# Fitting a minibinder to a Nocardioides lipoprotein

A tyrosine on one of the target's strands offers a binder both an aromatic ring to lean on and a hydroxyl for hydrogen bonding. The target is a Nocardioides lipoprotein, possibly just one domain of it, and the binder has three helices and 71 residues. Every structure and every effect on binding here is computed, not measured.

Target sequence: MRGAAAVVLVGLLAAACSGADEGASDADRPSTSAHSPEAVVIRTKLTVAPTAGAEVVATGEVLEGSTLGDSPFCVGGAIKDSHANLDPEVEPLGLLARTITCPDGTVKVGFTPGQASGLKQTGTWTIASGTGAYEGLDGSGEFETTYDASDDALARETYTGTVTR

Starting binder: SSDEEAEESVEELISGVIFLTRRHPAAAEVYIYYFSKILEALNKKPDSELIKKIKELIEKLLSELEAQVKQ

In silico complex, binder last:
């Protein structure tokens, strides 16, 4: 069952577009300047906006323990989730766009929420785009969010997975 | 069957979205827009039994999210 929701959603979109002759299955072999996959761990803390309709959905920070390969990743970087990145023709992946701002560039991450129980929610994430040091970054994985037991506006997340450059 | 697995996966996604939007009220409009576009695309395809079920699930989700936004 792991990751099945993201695969089904992508499959539904592909089925919906199959009559458009957008053959993504066989023609989509990009240049193979491929690079070994690297492990990524992103640890975050978030403050969730309390009001429906707010343009900024959540803000946060990348925490210590976040890594890209063997190096720290963006520790102290700013996180912003907002409506401004919601053009499905431009950003077809991820239902909520998250921008991570680092000293050396930015990373946009889309995510698909999954099962929740108690104060925890899991799901999947995909790199939508990157700038600066992260230009060309691609990857995916899973996340777990844990909401604070005493303050519903606070959460911590751990993203795990692999990326390539 | 693979159809039953797909339907279950969509139900799990919908439950996850509802949980998320209760915690992130500002995200409800995001998911209304995104799922409306998915529903629009599915309406352009010939219905199968699976597609009919998925459209029904999405319609129920959209109704729930719109109620959340309007309170």
């Amino acid at each position: 069952m792991r990751g099945a929701a993201a695969v089904v959603l992508v499959g539904l979109l592909a089925a919906a577009c199959s009559g458009a002759d957008e053959g993504a299955s066989d023609a989509d072999r990009p240049s193979t300047s491929a690079h070994s996959p690297e492990a990524v761990v992103i640890r975050t803390k978030l403050t969730v906006a309390p009001t429906a309709g707010a343009e900024v959905v959540a803000t946060g920070e990348v925490l210590e323990g976040s890594t890209l390969g063997d190096s720290p990743f963006c520790v102290g970087g700013a996180i912003k989730d907002s409506h401004a990145n919601l053009d499905p023709e431009v950003e077809p992946l991820g239902l909520l766009a998250r921008t991570i701002t680092c000293p050396d560039g930015t990373v946009k991450v889309g995510f698909t929420p999954g099962q929740a129980s108690g104060l925890k929610q899991t799901g999947t994430w995909t790199i939508a785009s990157g700038t600066g040091a992260y230009e060309g970054l691609d990857g995916s994985g899973e996340f777990e969010t844990t909401y604070d037991a005493s303050d519903d506006a606070l959460a911590r997340e751990t993203y795990t997975g692999t990326v390539t450059r | 069957s693979s159809d039953e697995e797909a339907e279950e996966s969509v139900e799990e996604l919908i439950s996850g979205v509802i949980f998320l939007t209760r915690r992130h009220p500002a995200a409800a409009e995001v998911y209304i827009y995104y799922f409306s576009k998915i529903l629009e695309a599915l309406n352009k395809k010939p219905d199968s039994e699976l597609i009919k079920k998925i459209k029904e699930l999405i319609e129920k989700l959209l109704s729930e999210l719109e109620a959340q936004v309007k309170q």

That tyrosine is target Tyr147, and binder Phe19, Arg23 and His24 gather around it. The binder's second helix lies along target His83 and Leu95. All mutations are in the binder, and each mutant is built from and compared with the running best, initially the starting design.

## Mutant 1

Could E12D + H24S + Y31L boost predicted affinity for the target? No, it is expected to reduce binding. Originally, binder Glu12 touches target Gln115, His24 hydrogen-bonds to target Tyr147, and Tyr31 rests on target Leu95. The mutant cannot be placed reliably, perhaps because each smaller replacement falls short of its partner.

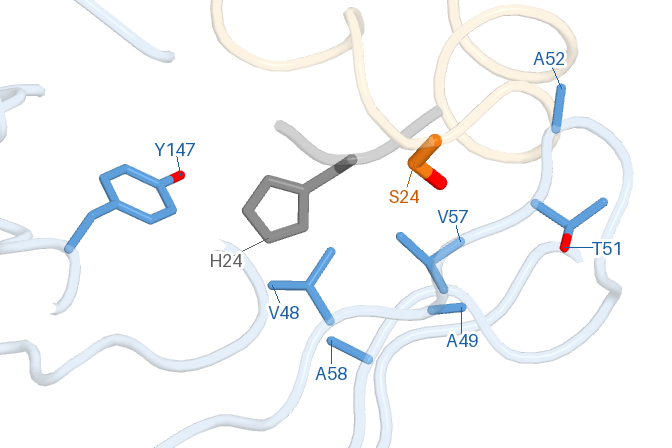
H24S, overlaid on the earlier pose near target Val48 and Tyr147, with the old side chain gray, the new one orange and target residues blue. Here and below, any dashes link polar atoms that lie close in one sampled model; the description keeps to bonds found in a majority of the models.

## Mutant 2

Could A6I + A41I + K45E cost the binder some of its grip? No, the predicted grip stays about as before. In a shifted pose, binder Ile6 trades target Val8 for Leu13, and Ile41 reaches target Ala4, Val8 and Pro88. Binder Glu45 meets target Ala5 but lacks the lysine's hydrogen bond to the target Ala15 backbone. Gains and losses may cancel, and the starting design stays.

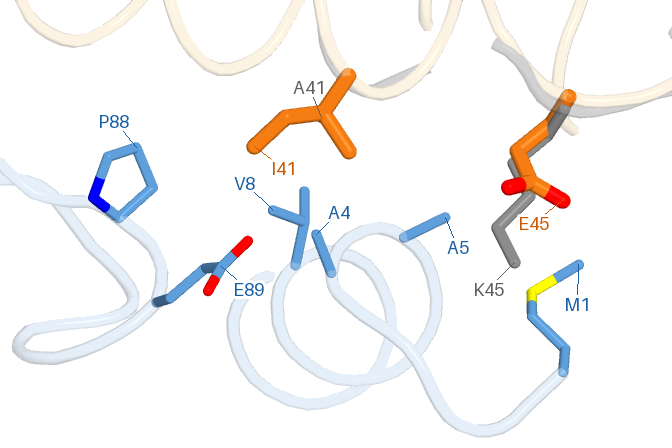
K45E and A41I near target Ala5, Val8 and Pro88, with the old binder overlaid on the new pose.

## Mutant 3

What's the predicted effect of F19S + L20E + Y34K on binding? Negative. Binder Phe19, Leu20 and Tyr34 had covered target Tyr147, Pro113 and Leu95, respectively. Polar or charged replacements plausibly suit these greasy surfaces poorly, and no dependable pose emerges.

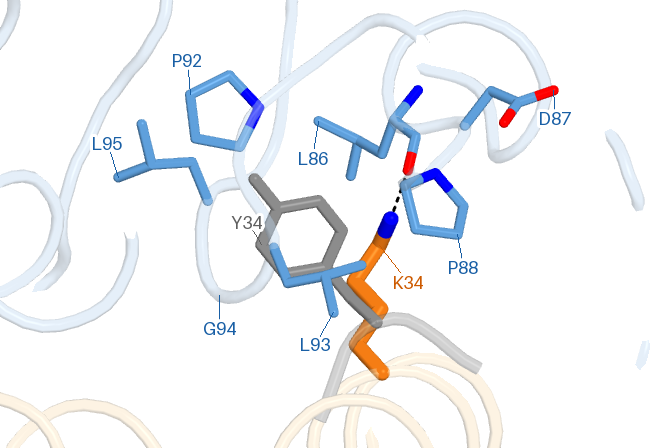
Y34K near target Pro88, Pro92 and Leu95.

## Mutant 4

Could F19Y + R23F + A26Y strengthen modelled binding? No, it is predicted to weaken it. Binder Phe19 and Arg23 had flanked target Tyr147, while little Ala26 sat against target Ala54 and Val57. A ring at 26 may crowd that spot, though the pose is too uncertain to tell.

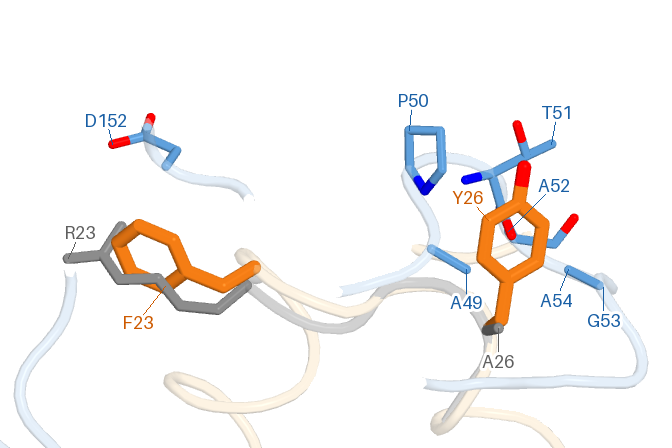
A26Y and R23F, overlaid on the earlier pose near target Ala52, Ala54 and Asp152.

## Mutant 5

Could V10F + L20V + P25V loosen the binder's hold? Yes, the modelled hold loosens, and no trustworthy pose remains. Binder Val10 had only grazed target Val8, while Leu20 met target Pro113 and Pro25 met target Ala52. Valine may be too short at 20, and losing proline may unsettle the start of helix 2.

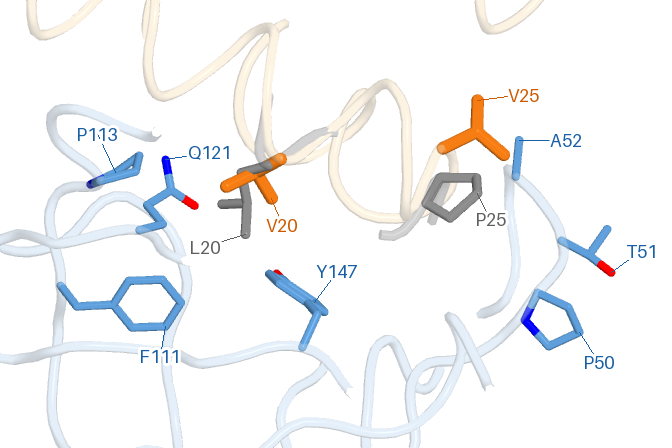
L20V and P25V, overlaid on the earlier pose near target Pro113 and Ala52.

## Mutant 6

How does Y31F + F35L + K45E affect predicted binding? Negatively. Binder Tyr31, against target Leu95, loses its hydroxyl; Phe35, without a lasting target partner, loses its ring; and Lys45, bonded to target Ala15, reverses charge. The placement is unreliable, and since mutant 2 tolerates K45E, suspicion leans toward the aromatic changes.

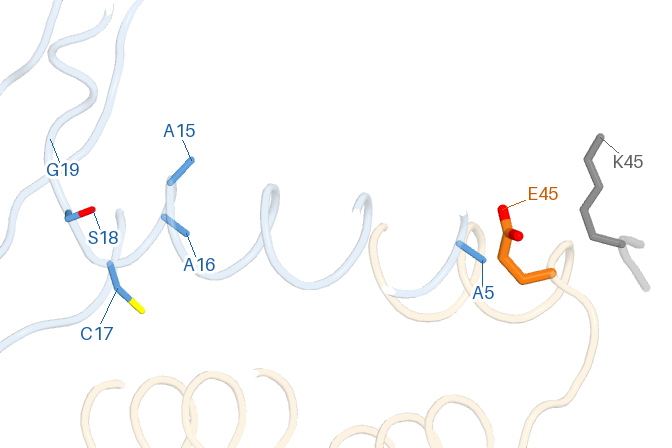
K45E near target Ala15 and Ala16.

## Mutant 7

Could P25S + L42K + K45L raise affinity? No, the computed affinity falls. Binder Pro25 had touched target Ala52, and Leu42 had brushed target Leu12. Leucine at 45 cannot make the lysine's side-chain hydrogen bond, but without a credible pose the cause stays open.

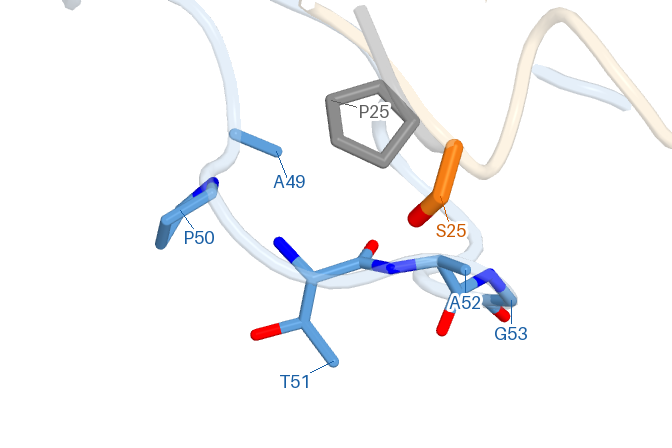
P25S, overlaid on the earlier pose near target Thr51 and Ala52.

## Mutant 8

Could A27Q + Y34E + A41I cost the binder some grip? No, the predicted grip tightens, and this becomes the running best. Binder Glu34 gives up the tyrosine's contacts with target Pro88 and Pro92 but hydrogen-bonds to the backbone of target Ala84, Asn85 and Leu86. Backbone amides are natural partners for a carboxylate.

Binder Gln27 settles against target Val57, and Ile41 against target Leu13, Ala16 and Pro88. The pose moves, bringing binder Leu20 onto target Tyr147 while His24 loses its hydrogen bond there. No single mutation can claim the gain.

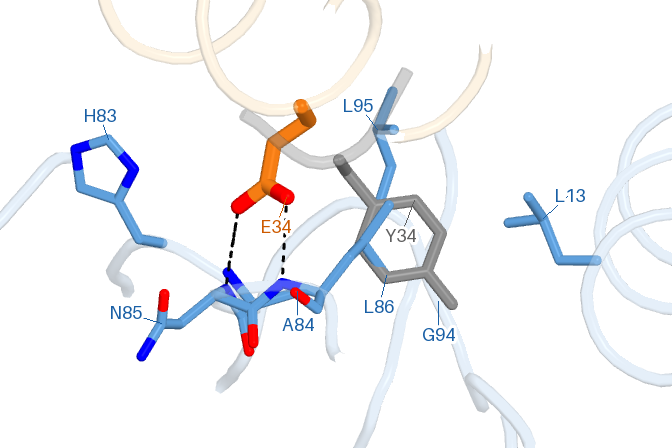
Y34E near target Ala84, Asn85, Leu86 and Leu95.

## Mutant 9

What does E8L + R23P + E34R do to predicted binding? It harms it greatly, leaving no convincing pose. Binder Glu8 had no regular partner, but Arg23 formed a salt bridge with target Asp152. Proline removes that charge and may distort helix 1, while arginine at 34 cannot accept hydrogen bonds as glutamate did.

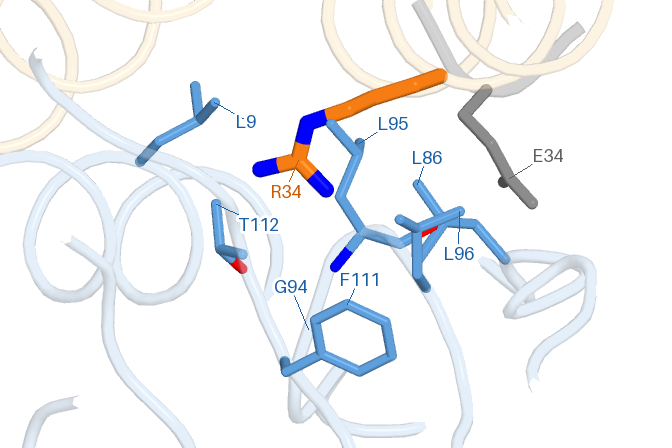
E34R, overlaid on the earlier pose near target Leu86 and Leu95.

## Mutant 10

Could L13M + V30S + K45E boost affinity? Yes, it is predicted to boost binding greatly, giving a new running best. Where binder Leu13 made only glancing contacts, flexible Met13 nestles against target Leu12, Leu95 and Thr112. Binder Ser30 keeps target His83 but releases Val57, and Glu45 drops the lysine's faint contacts. Methionine's fit is an appealing explanation, but the pose shifts too, bringing binder Tyr31 onto target His83 and Phe19 back to target Gln121.

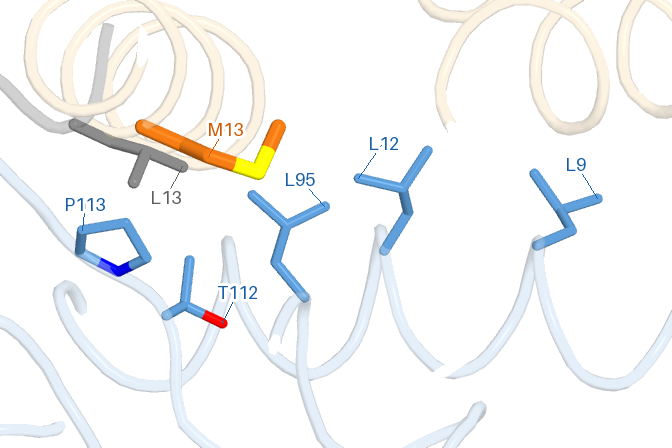
L13M near target Leu12, Leu95 and Thr112.

## Mutant 11

Could E12K + Y33E + I58F weaken the binder's hold? No, the computed hold tightens, so all three carry forward. Binder Lys12 touches target Gln115 just as glutamate did, and neither Glu33 nor Phe58 keeps a target contact. Elsewhere, binder Gly16 and Gln27 gain hydrogen bonds to the backbone of target Gly114 and Ala49, respectively, so the benefit may be indirect.

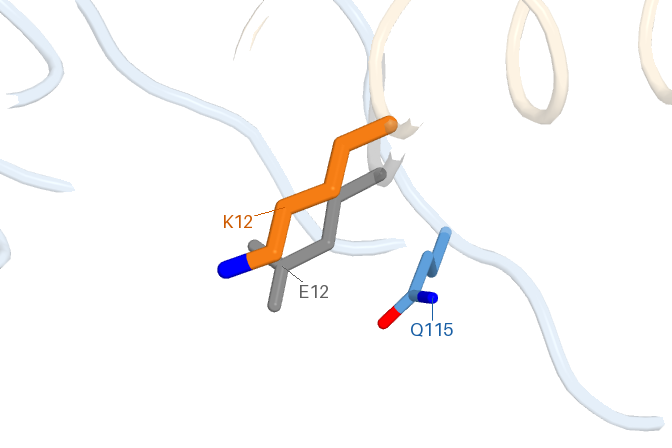
E12K beside target Gln115.

## Mutant 12

What's the expected effect of K12E + H24Y + E40K on binding? Negative, and strongly so, with the pose unresolved. Binder position 12, beside target Gln115, reverts to glutamate, and Glu40 had no stable partner. Binder His24 had touched target Val48 and bonded to the target Asp152 backbone, a niche that tyrosine may overfill.

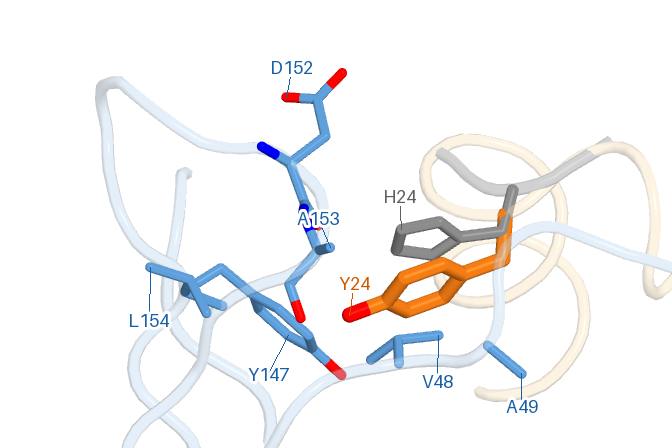
H24Y, overlaid on the earlier pose near target Val48, Tyr147 and Asp152.

## Mutant 13

Could A26S + Y31F + I38V improve affinity? No, modelled binding drops sharply. Binder Ser26 moves from target Thr51 to Ala52, and Val38 meets target Val8. Binder Phe31 retains target His83 and Leu95 but loses Leu96, while Leu20 leaves target Gln121 and Tyr147. Mutant 6 also carries Y31F, hinting that the hydroxyl matters, though neither isolates it.

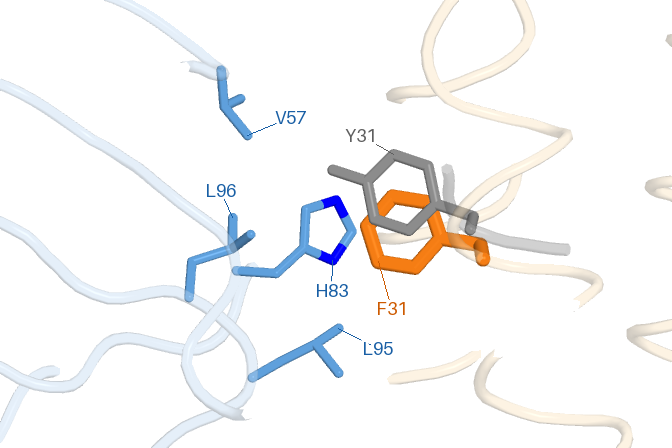
Y31F near target His83, Leu95 and Leu96.

## Mutant 14

Could Q27K + S30I + E34Y cost the binder some grip? Yes, the predicted grip loosens greatly. Binder Lys27 touches target Val57 without glutamine's backbone hydrogen bonds, and Tyr34 lacks the bond Glu34 now makes to target His83. Binder Ile30 and Tyr34 both reach target Leu86, but that packing apparently cannot repay the lost polar contacts.

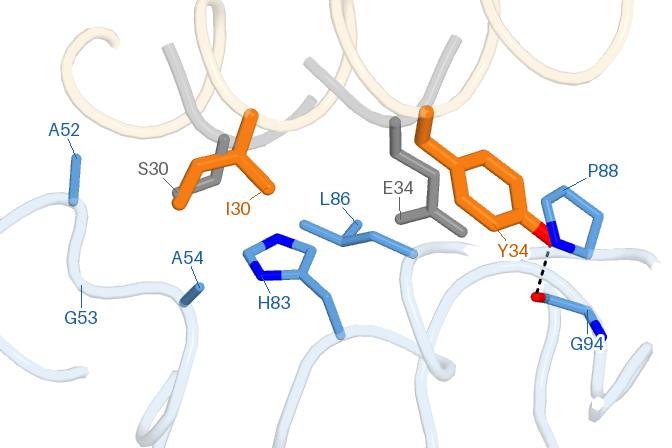
E34Y and S30I near target His83, Leu86 and Pro88.

## Mutant 15

What's the modelled effect of F19H + H24M + L50F on binding? Strongly negative, with no secure placement. Binder Leu50 had no persistent target contact. Histidine at 19 probably covers target Ala116 and Tyr147 less well than phenylalanine, and methionine cannot replace His24's hydrogen bond to target Asp152.

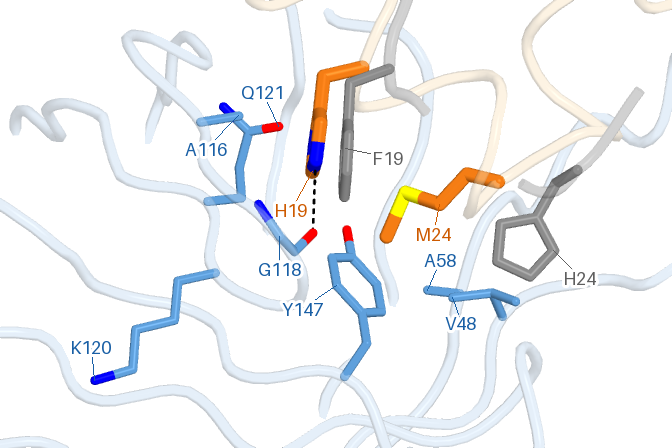
F19H and H24M near target Val48, Ala116 and Tyr147.

## Mutant 16

Could S9V + R23E + E34L boost predicted binding? No, it is expected to reduce it greatly, and the pose is in doubt. Binder Ser9 had only skimmed target Leu12 and Ala16. Glutamate at 23 would face target Asp152 with like charge, and leucine at 34 cannot hydrogen-bond to target His83.

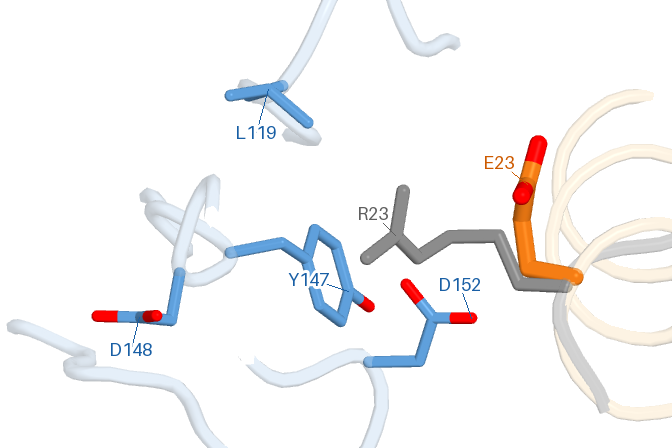
R23E, overlaid on the earlier pose near target Tyr147 and Asp152.

## What this target wants

Mutant 11 is the overall best, with a confidently modelled interface and far better predicted binding than the start. It carries E12K + L13M + A27Q + V30S + Y33E + Y34E + A41I + K45E + I58F.

Final binder: SSDEEAEESVEKMISGVIFLTRRHPAQAESYIEEFSKILEILNKEPDSELIKKIKELFEKLLSELEAQVKQ

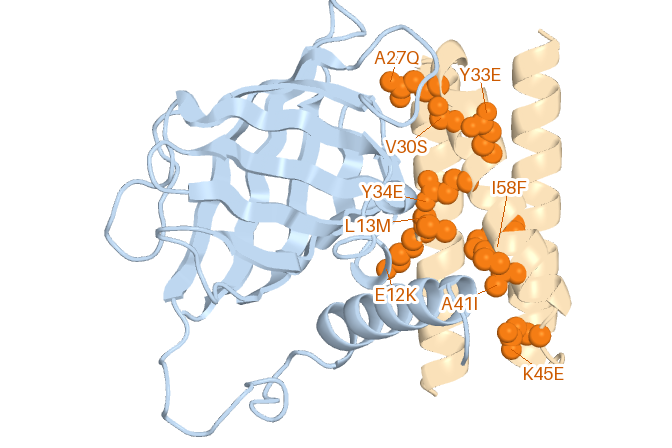
The final complex, with the target pale blue, the binder pale orange and side chains changed from the start as orange spheres.

Since mutations always come in groups, preferences at single positions are inferences. The predictions favor hydrophobic binder side chains on the target's greasy patches: Phe19 and Leu20 on target Tyr147, and Met13 and Tyr31 on target Leu95. Around these they favor polar partners: binder Arg23 and His24 for target Asp152, Gln27 for the backbone of target Ala49 and Val57, and Glu34 for target His83. Small binder residues fit at 26 and 30.

They disfavor polar replacements at binder position 19, losing the positive charge at 23, replacing His24 or Tyr31, and trading the hydrogen bonds at 27 and 34 for packing alone.